# Fitting a minibinder to a Roadblock/LAMTOR2 domain

The starting design is an 86-residue minibinder that lays one strand along the sheet edge of its target, a Roadblock/LAMTOR2 domain-containing protein, and rests two helices against a neighbouring target helix. All structures and binding effects described here come from computation, with no laboratory measurement behind them.

Target sequence: MTQFGGEIGLNPEDILRLEPEITYITNNSNIEAIALVTETGYQIAYAALPTYTVDSDALSGIASALLMTGKLTMNSVFQESLVEAIIRADNGYVVVTNAGRFVLVGAGRDIKNLMTTVKVFRIAAQRIESNFPVL

Starting binder: MSDDDKDEKEWEFKFKVKSSNPEILELLKKLLKIDDPESEEYKKLREKLEKAEKEEKDSENVISTITYKRKGNKREVEVSVSPSSQ

Structure prediction before any mutation:
Amino acid sequence: MTQFGGEIGLNPEDILRLEPEITYITNNSNIEAIALVTETGYQIAYAALPTYTVDSDALSGIASALLMTGKLTMNSVFQESLVEAIIRADNGYVVVTNAGRFVLVGAGRDIKNLMTTVKVFRIAAQRIESNFPVL
Amino acid sequence: MSDDDKDEKEWEFKFKVKSSNPEILELLKKLLKIDDPESEEYKKLREKLEKAEKEEKDSENVISTITYKRKGNKREVEVSVSPSSQ
């Protein structure tokens, strides 16, 4: 990679605005890993339990693809804006949503309370959108 | 969700920040350790951070990674500064 540092990264003040929302998710849900990425898929923030071993870059790349597909689907089928995309299996889930100019993705294994986790995720995403609107 | 589980979980956080300035990074480290953002210490440090950012004439092109751990409401911050491409 020839570009060092580039335009990707948070201004120091922005970290102080984002960290409380990631902390809100960690305190109020059973999610195990969270990533915040740009629309281009670059990871700017990550939080995880030490026992979560999935590659954080893979989570971020999957998030962008899922969100793009979900947006196309809702726009094509119903001409509606996507709220969130949820992929679940018997013992795992991924939730992806826009959070203003960012993409917020989370992964966890406790599907028992998935919808509570999704509600927490939406609240955090809305708060992030308030501070970081799409331009 | 149970309040008694918060003290047992240890989370690792990573943020990408546009700065390699030691003063700015040290201020961030101090701010991340403070539990109460309404405290006078937090407000003073935040003002210092805003001033330091404004006084930096050249935009930082170097990305640092801030890594820290939080267990419950207590914060333990250890700042790692590394180029983003490594």
């Amino acid at each position: 990679m020839t570009q060092f540092g580039g335009e990707i990264g948070l201004n120091p003040e922005d970290i102080l605005r984002l960290e409380p929302e990631i902390t809100y998710i960690t305190n109020n849900s059973n999610i195990e890993a969270i990533a915040l990425v740009t629309e281009t898929g670059y990871q700017i923030a990550y939080a995880a339990l030490p026992t979560y071993t999935v590659d954080s870059d893979a989570l971020s790349g999957i998030a962008s693809a899922l969100l793009m597909t979900g947006k196309l689907t809702m726009n094509s089928v119903f001409q509606e804006s996507l709220v969130e995309a949820i992929i679940r299996a018997d013992n795992g889930y991924v939730v992806v949503t826009n959070a203003g100019r960012f993409v917020l993705v989370g992964a966890g294994r406790d599907i028992k309370n998935l919808m509570t986790t999704v509600k927490v995720f939406r609240i955090a995403a809305q708060r992030i959108e308030s501070n970081f609107p799409v331009l | 969700m149970s309040d008694d589980d918060k003290d047992e979980k240890e989370w690792e956080f990573k943020f990408k920040v546009k700065s390699s300035n030691p003063e700015i990074l040290e201020l961030l480290k101090k701010l991340l350790k403070i539990d109460d953002p309404e405290s006078e210490e937090y407000k003073k440090l935040r003002e210092k951070l805003e001033k330091a950012e404004k006084e930096e004439k050249d935009s930082e092109n170097v990305i640092s990674t801030i890594t820290y751990k939080r267990k419950g409401n207590k914060r333990e911050v250890e700042v790692s500064v590394s180029p983003s491409s490594q």

In the binder's first strand and the following loop, E12, K14, K16 and K18 pair through backbone hydrogen bonds with target A48, Y46, I44 and L10. The alternating side chains, binder W11, F13, F15 and V17, cover a largely nonpolar surface. The binder's second and third helices meet target P12, E13 and L16, while its second and third strands bring Y68, R70 and R75 to the acidic target residue E19. This design serves as the current lead until a change outperforms it.

## Trial 1: R70K

Binder R70, which forms a salt bridge with target E19 and hydrogen bonds with T23 and T26, becomes lysine. The change is predicted to be tolerated, and the current lead stays. Lysine only grazes target T23, which suggests that arginine's particular bonds are dispensable when a positive charge remains.

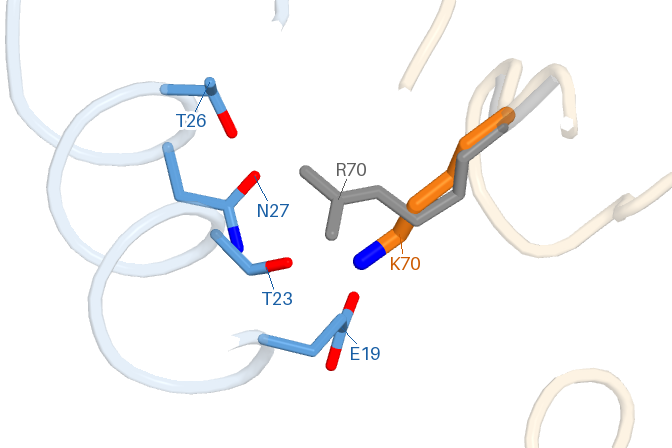
R70K near target E19, T23 and T26, with the old side chain gray, the new one orange and target residues blue. Throughout, dashed lines are the polar contacts of just the one model drawn; the text follows the consensus of the predictions, so the two can differ.

## Trial 2: F13M and R70K

The same lysine is paired with methionine in place of binder F13, whose ring rests on target I22 and A47. Predicted binding is essentially unchanged, and neither change is kept. Methionine reaches both of the ring's partners, and lysine hydrogen-bonds to target T23. A flexible hydrophobic chain apparently can stand in for the ring.

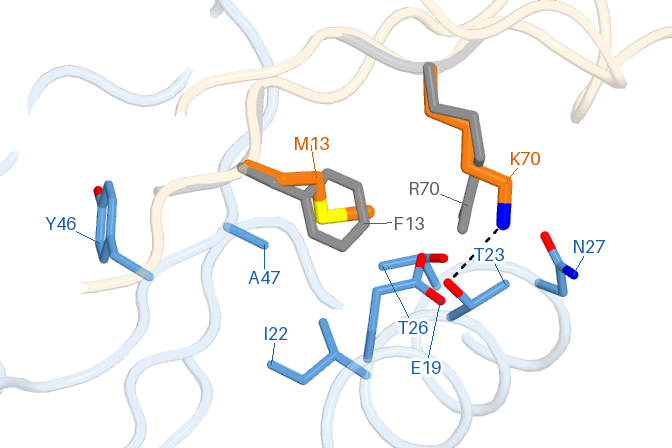
F13M and R70K with target I22, T23 and A47.

## Trial 3: F13Y

Tyrosine adds a hydroxyl to the binder ring lying over target I22 and A47. The variant comes out level in the prediction, so F13 stays. Tyrosine preserves that packing, reaches target E19 and hydrogen-bonds to T23 and T26. The new bonds may merely repay the cost of stripping water from the polar groups.

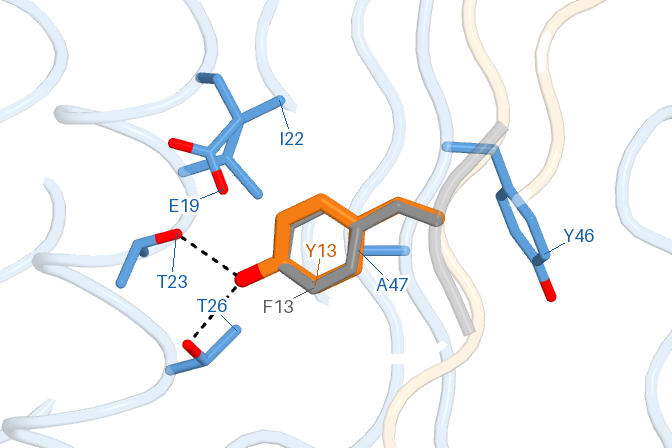
F13Y among target E19, I22, T23, T26 and A47.

## Trial 4: R46K

Lysine replaces R46 in the binder's third helix, where arginine pairs with target E13, leans on L16 and sits near the like-charged R17. The modelled interaction holds steady, and R46 is retained. Lysine loses the salt bridge and only brushes target L16. Arginine's attraction to one neighbour may be offset by repulsion from another.

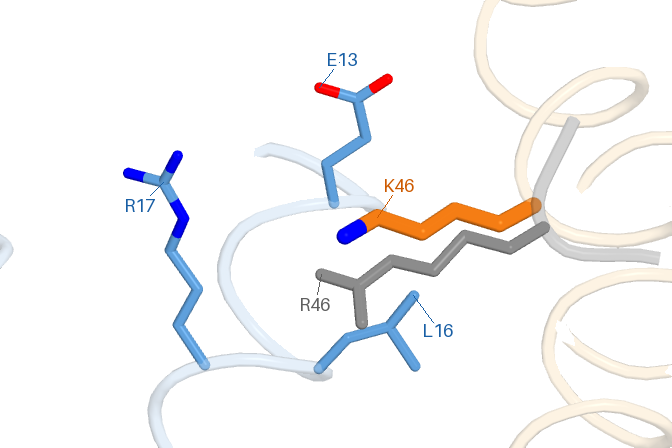
R46K beside target E13, L16 and R17.

## Trial 5: K9R and I24V

Binder loop residue K9, against target L49, becomes arginine, and second-helix I24, against target P12, becomes valine. The pair is predicted to be neutral and is set aside. Both contacts survive, and arginine adds hydrogen bonds to the backbone of target T26 and S29, while binder E53 slips off target E13. Bonds from a flexible loop may be worth little.

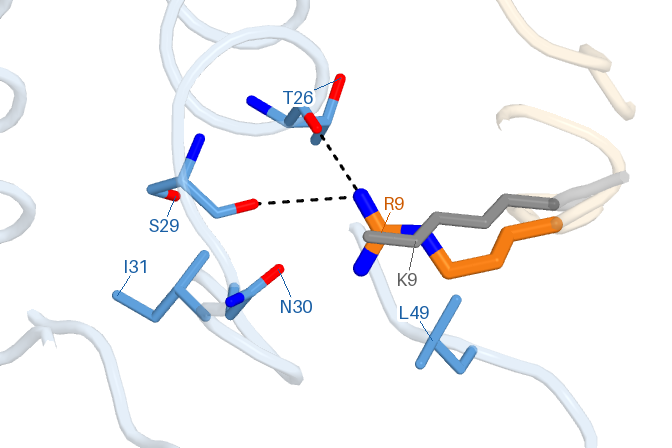
K9R with target T26, S29 and L49.

## Trial 6: D58G and N73K

Binder loop residues D58 and N73, neither in sustained contact with the target, become glycine and lysine. Predicted binding hardly moves, and the current lead stands. The new residues make no lasting contact either, which probably explains the result, although binder E50 stops resting on target E13.

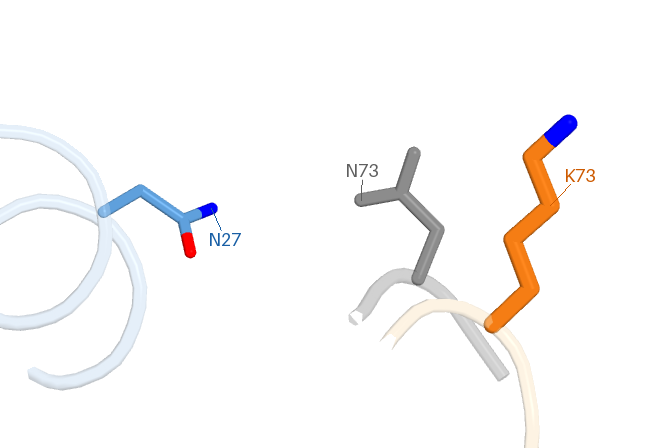
N73K and target N27.

## Trial 7: E12D and E53Q

Binder E12, backbone-paired with target A48, shortens to aspartate. Binder E53, which lies against target P12 and the similarly charged E13, becomes glutamine. The changes are predicted to be tolerated but bring no gain and are dropped. Strand pairing persists, and glutamine hydrogen-bonds to the backbone of target E13. The repulsion it removes may be only a minor burden.

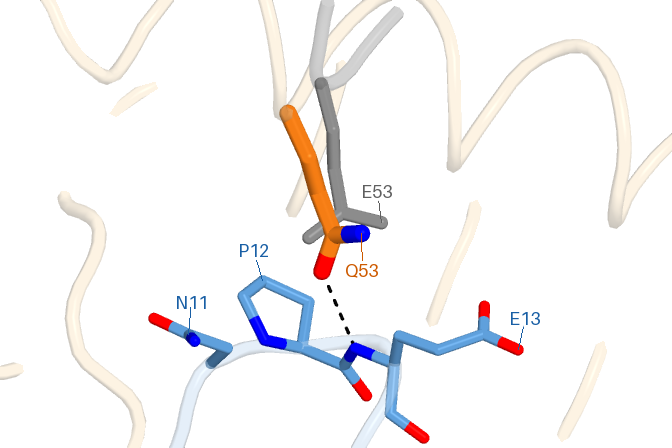
E53Q beside target N11, P12 and E13.

## Trial 8: R70H

Histidine replaces the binder arginine that bonds to target E19, T23 and T26. This is predicted to impair binding, so R70 remains. Histidine makes only glancing contact with target T23 and N27. Since lysine also gives up arginine's bonds without penalty, the likelier cause is histidine's shorter reach or its mostly neutral state.

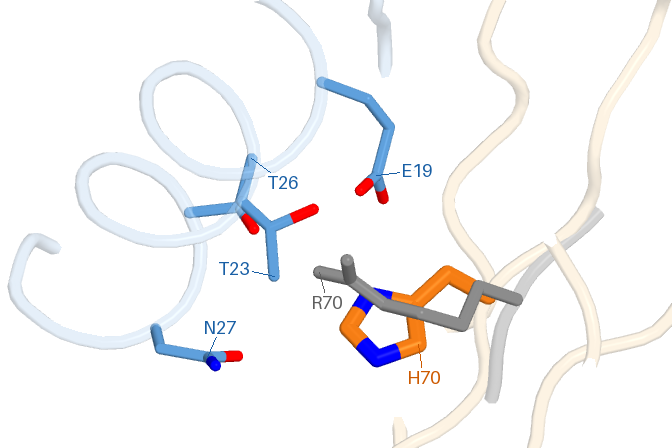
R70H with target E19, T23, T26 and N27.

## Trial 9: Y68M

Binder Y68, on the second strand, touches target E19 and hydrogen-bonds to it. Replacing it with methionine is predicted to be advantageous, and the variant becomes the current lead. Methionine still lies against target E19, without the hydrogen bond. Binder F13 now reaches target E19 and T23, and binder L32 reaches target I15, though binder E50 loses its packing with target E13. The slimmer chain plausibly lets its neighbours settle closer.

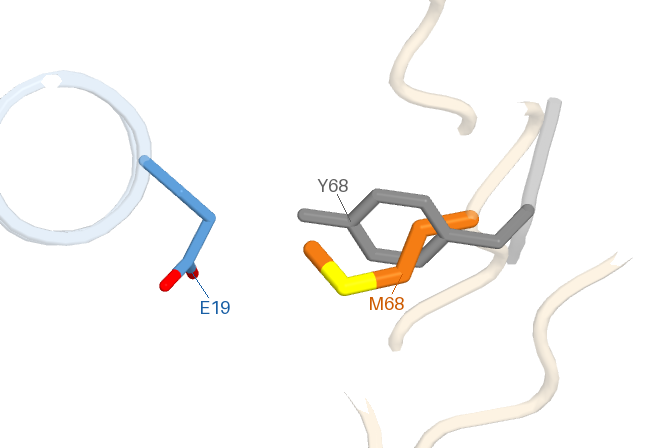
Y68M next to target E19.

## Trial 10: K18A and L31A

Alanine replaces both binder K18, in the loop against target G9 and L10, and second-helix L31, against target L16. The modelled interaction gets stronger, and both changes join Y68M in the current lead.

Binder A18 keeps the backbone bond to target L10 and the contact with G9, while binder A31 still meets target L16. Elsewhere, binder L49, E53 and N61 gain contacts with target L16, the E13 backbone and F4, respectively. Less bulk may allow a closer fit, but neither alanine can be credited alone.

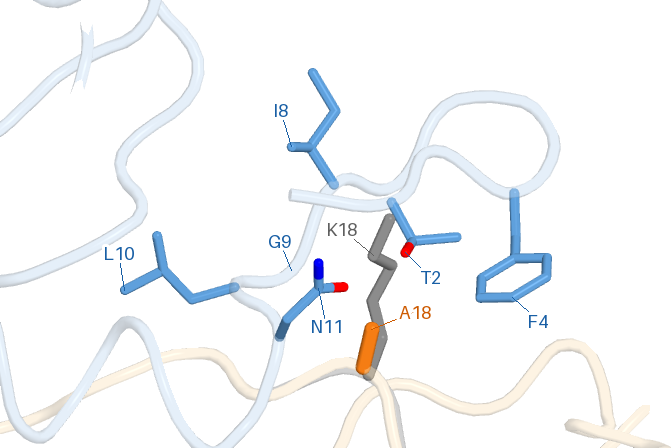
K18A with target F4, G9 and L10.

## Trial 11: E10D and R75Y

Binder loop residue E10, which skims target A48, L49 and P50, becomes aspartate. Binder R75, salt-bridged to target E19, becomes tyrosine. The pair comes out behind in the prediction and is discarded. Aspartate rests on target P50, and tyrosine hydrogen-bonds to target E19 and T23, while binder L49 and R70 each lose a packing contact. Giving up the charge pair is a plausible cost, though the two changes are not separated.

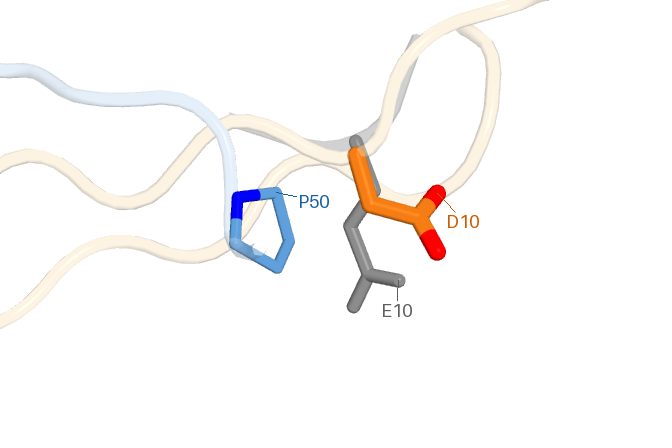
E10D beside target P50.

## Trial 12: L32N and I63V

Asparagine replaces binder L32, which covers target I15, L16 and E19 from the second helix. Valine replaces binder loop residue I63, which meets target F4, E7, I8 and G9. Together they are predicted to be damaging, and neither is kept. Asparagine scarcely reaches leucine's partners, and valine loses target I8. Both thin the nonpolar packing, so either could be responsible.

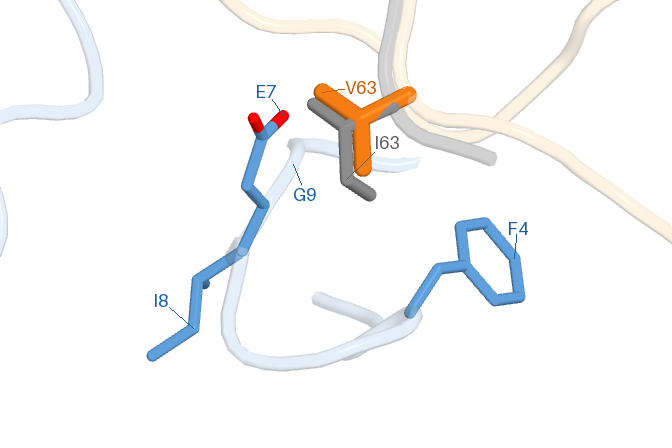
I63V with target F4, E7, I8 and G9.

## Trial 13: F15E

Binder F15, on the first strand among target I15, E19, I22 and A45, becomes glutamate. The modelled interaction gets weaker, and F15 stays. Glutamate keeps only target I15 and A45, and binder F13 loses target T23. A carboxylate is probably ill suited to this greasy site, especially with the target's own E19 nearby.

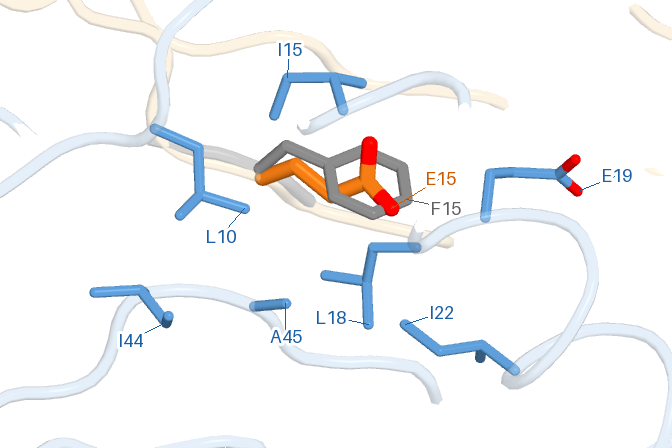
F15E among target I15, E19, I22 and A45.

## Trial 14: A18S and L28M

Serine replaces binder A18, next to target G9 and L10. Methionine replaces second-helix L28, which spans target P12, I15 and L16. The prediction is a tie, leaving the current lead in place. Serine adds hydrogen bonds to the backbone of target L10 and N11, but methionine loses target L16, and binder F15 and L32 each shed a contact. Polar gains and packing losses may cancel.

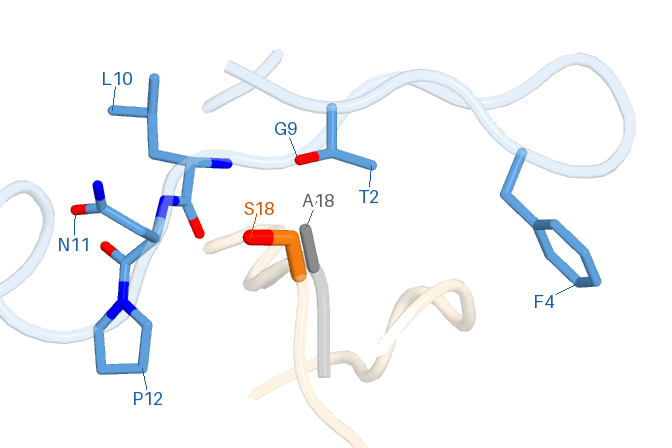
A18S with target T2, G9, L10 and N11.

## Trial 15: Y42R and E50I

In the binder's third helix, Y42, which only brushes target L16, becomes arginine. E50 of the same helix, close to the like-charged target E13, becomes isoleucine. The pair is predicted to improve binding and enters the current lead.

Arginine forms a salt bridge with target E19 and a hydrogen bond to the L16 backbone. Isoleucine lies against target E13, and binder P37 gains contact with target P20. Both changes plausibly suit this acidic face, one adding attraction and the other removing repulsion, but their shares are unknown.

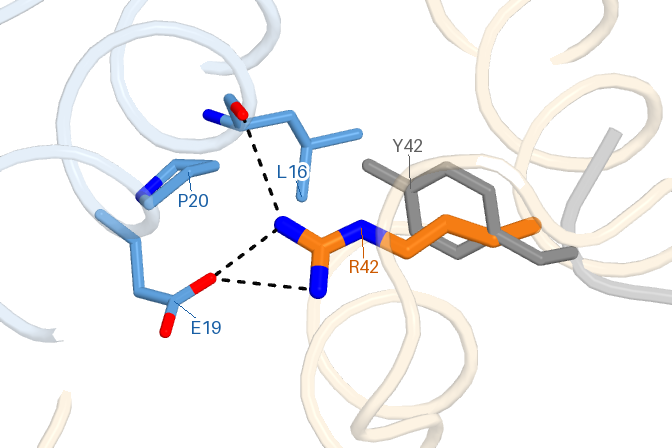
Y42R near target L16, E19 and P20.

## Trial 16: F15R

Binder F15, now surrounded by target I15, L18, E19, I22 and A45, becomes arginine. The change is predicted to be severely damaging and is rejected. Arginine still touches target E19, with no salt bridge, and loses L18 and I22. Binder F13, K16 and R42 also lose contacts. With both charges disfavoured, the site appears to need hydrophobic bulk.

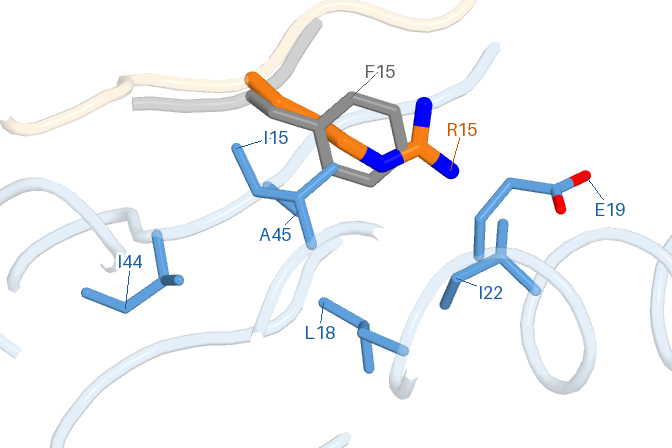
F15R among target I15, L18, E19, I22 and A45.

## Trial 17: E12T

Threonine replaces binder E12, whose main chain pairs with target A48. The change is predicted to be tolerated, without advantage, and E12 stays. The backbone bond persists, as it does with aspartate, suggesting that strand pairing matters more here than side-chain identity.

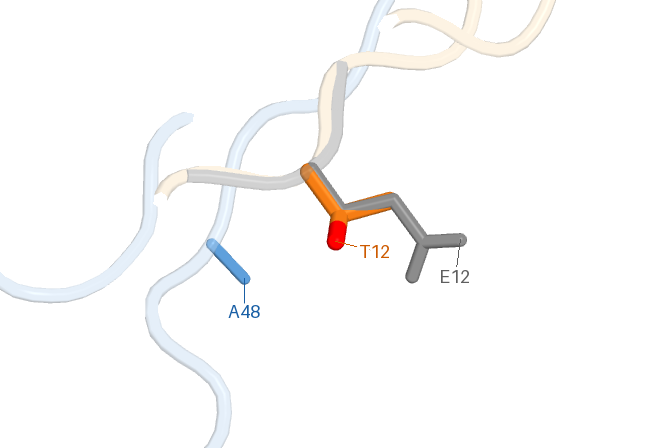
E12T beside target A48.

## The resulting design

The best design is that of trial 15, carrying K18A, L31A, Y42R, E50I and Y68M. It comes out far ahead of the start in the prediction, and its interface is modelled with confidence.

Final binder: MSDDDKDEKEWEFKFKVASSNPEILELLKKALKIDDPESEERKKLREKLIKAEKEEKDSENVISTITMKRKGNKREVEVSVSPSSQ

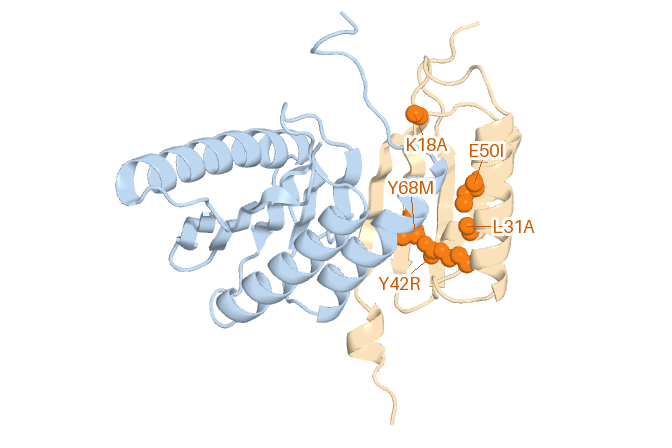
The final complex, with the target pale blue, the binder pale orange and side chains that differ from the start as orange spheres.

## What this target wants from a binder

The predictions favor a strand that pairs with target L10, I44, Y46 and A48 and presents a hydrophobic row, binder W11, F13, F15 and V17. Position 15 does best with phenylalanine among the residues tried, whereas position 13 also accepts tyrosine or methionine. W11 and V17 are never varied, so their importance is inferred from contacts alone. Position 12 works through its backbone and accepts different side chains.

Around target E19, the favored arrangement has arginine at binder positions 42 and 75, a long positive side chain at 70 and methionine at 68. Nonpolar residues suit binder positions 32, 50 and 63, and small ones suit 18 and 31. Apart from 68 and 70, these preferences rest on paired changes.

The predictions argue against either charge at binder position 15, histidine at 70, and trimming the nonpolar side chains at 32 and 63 together. They give little reward for extra hydrogen bonds alone, favoring close hydrophobic packing bordered by charges that complement the target's acidic helix.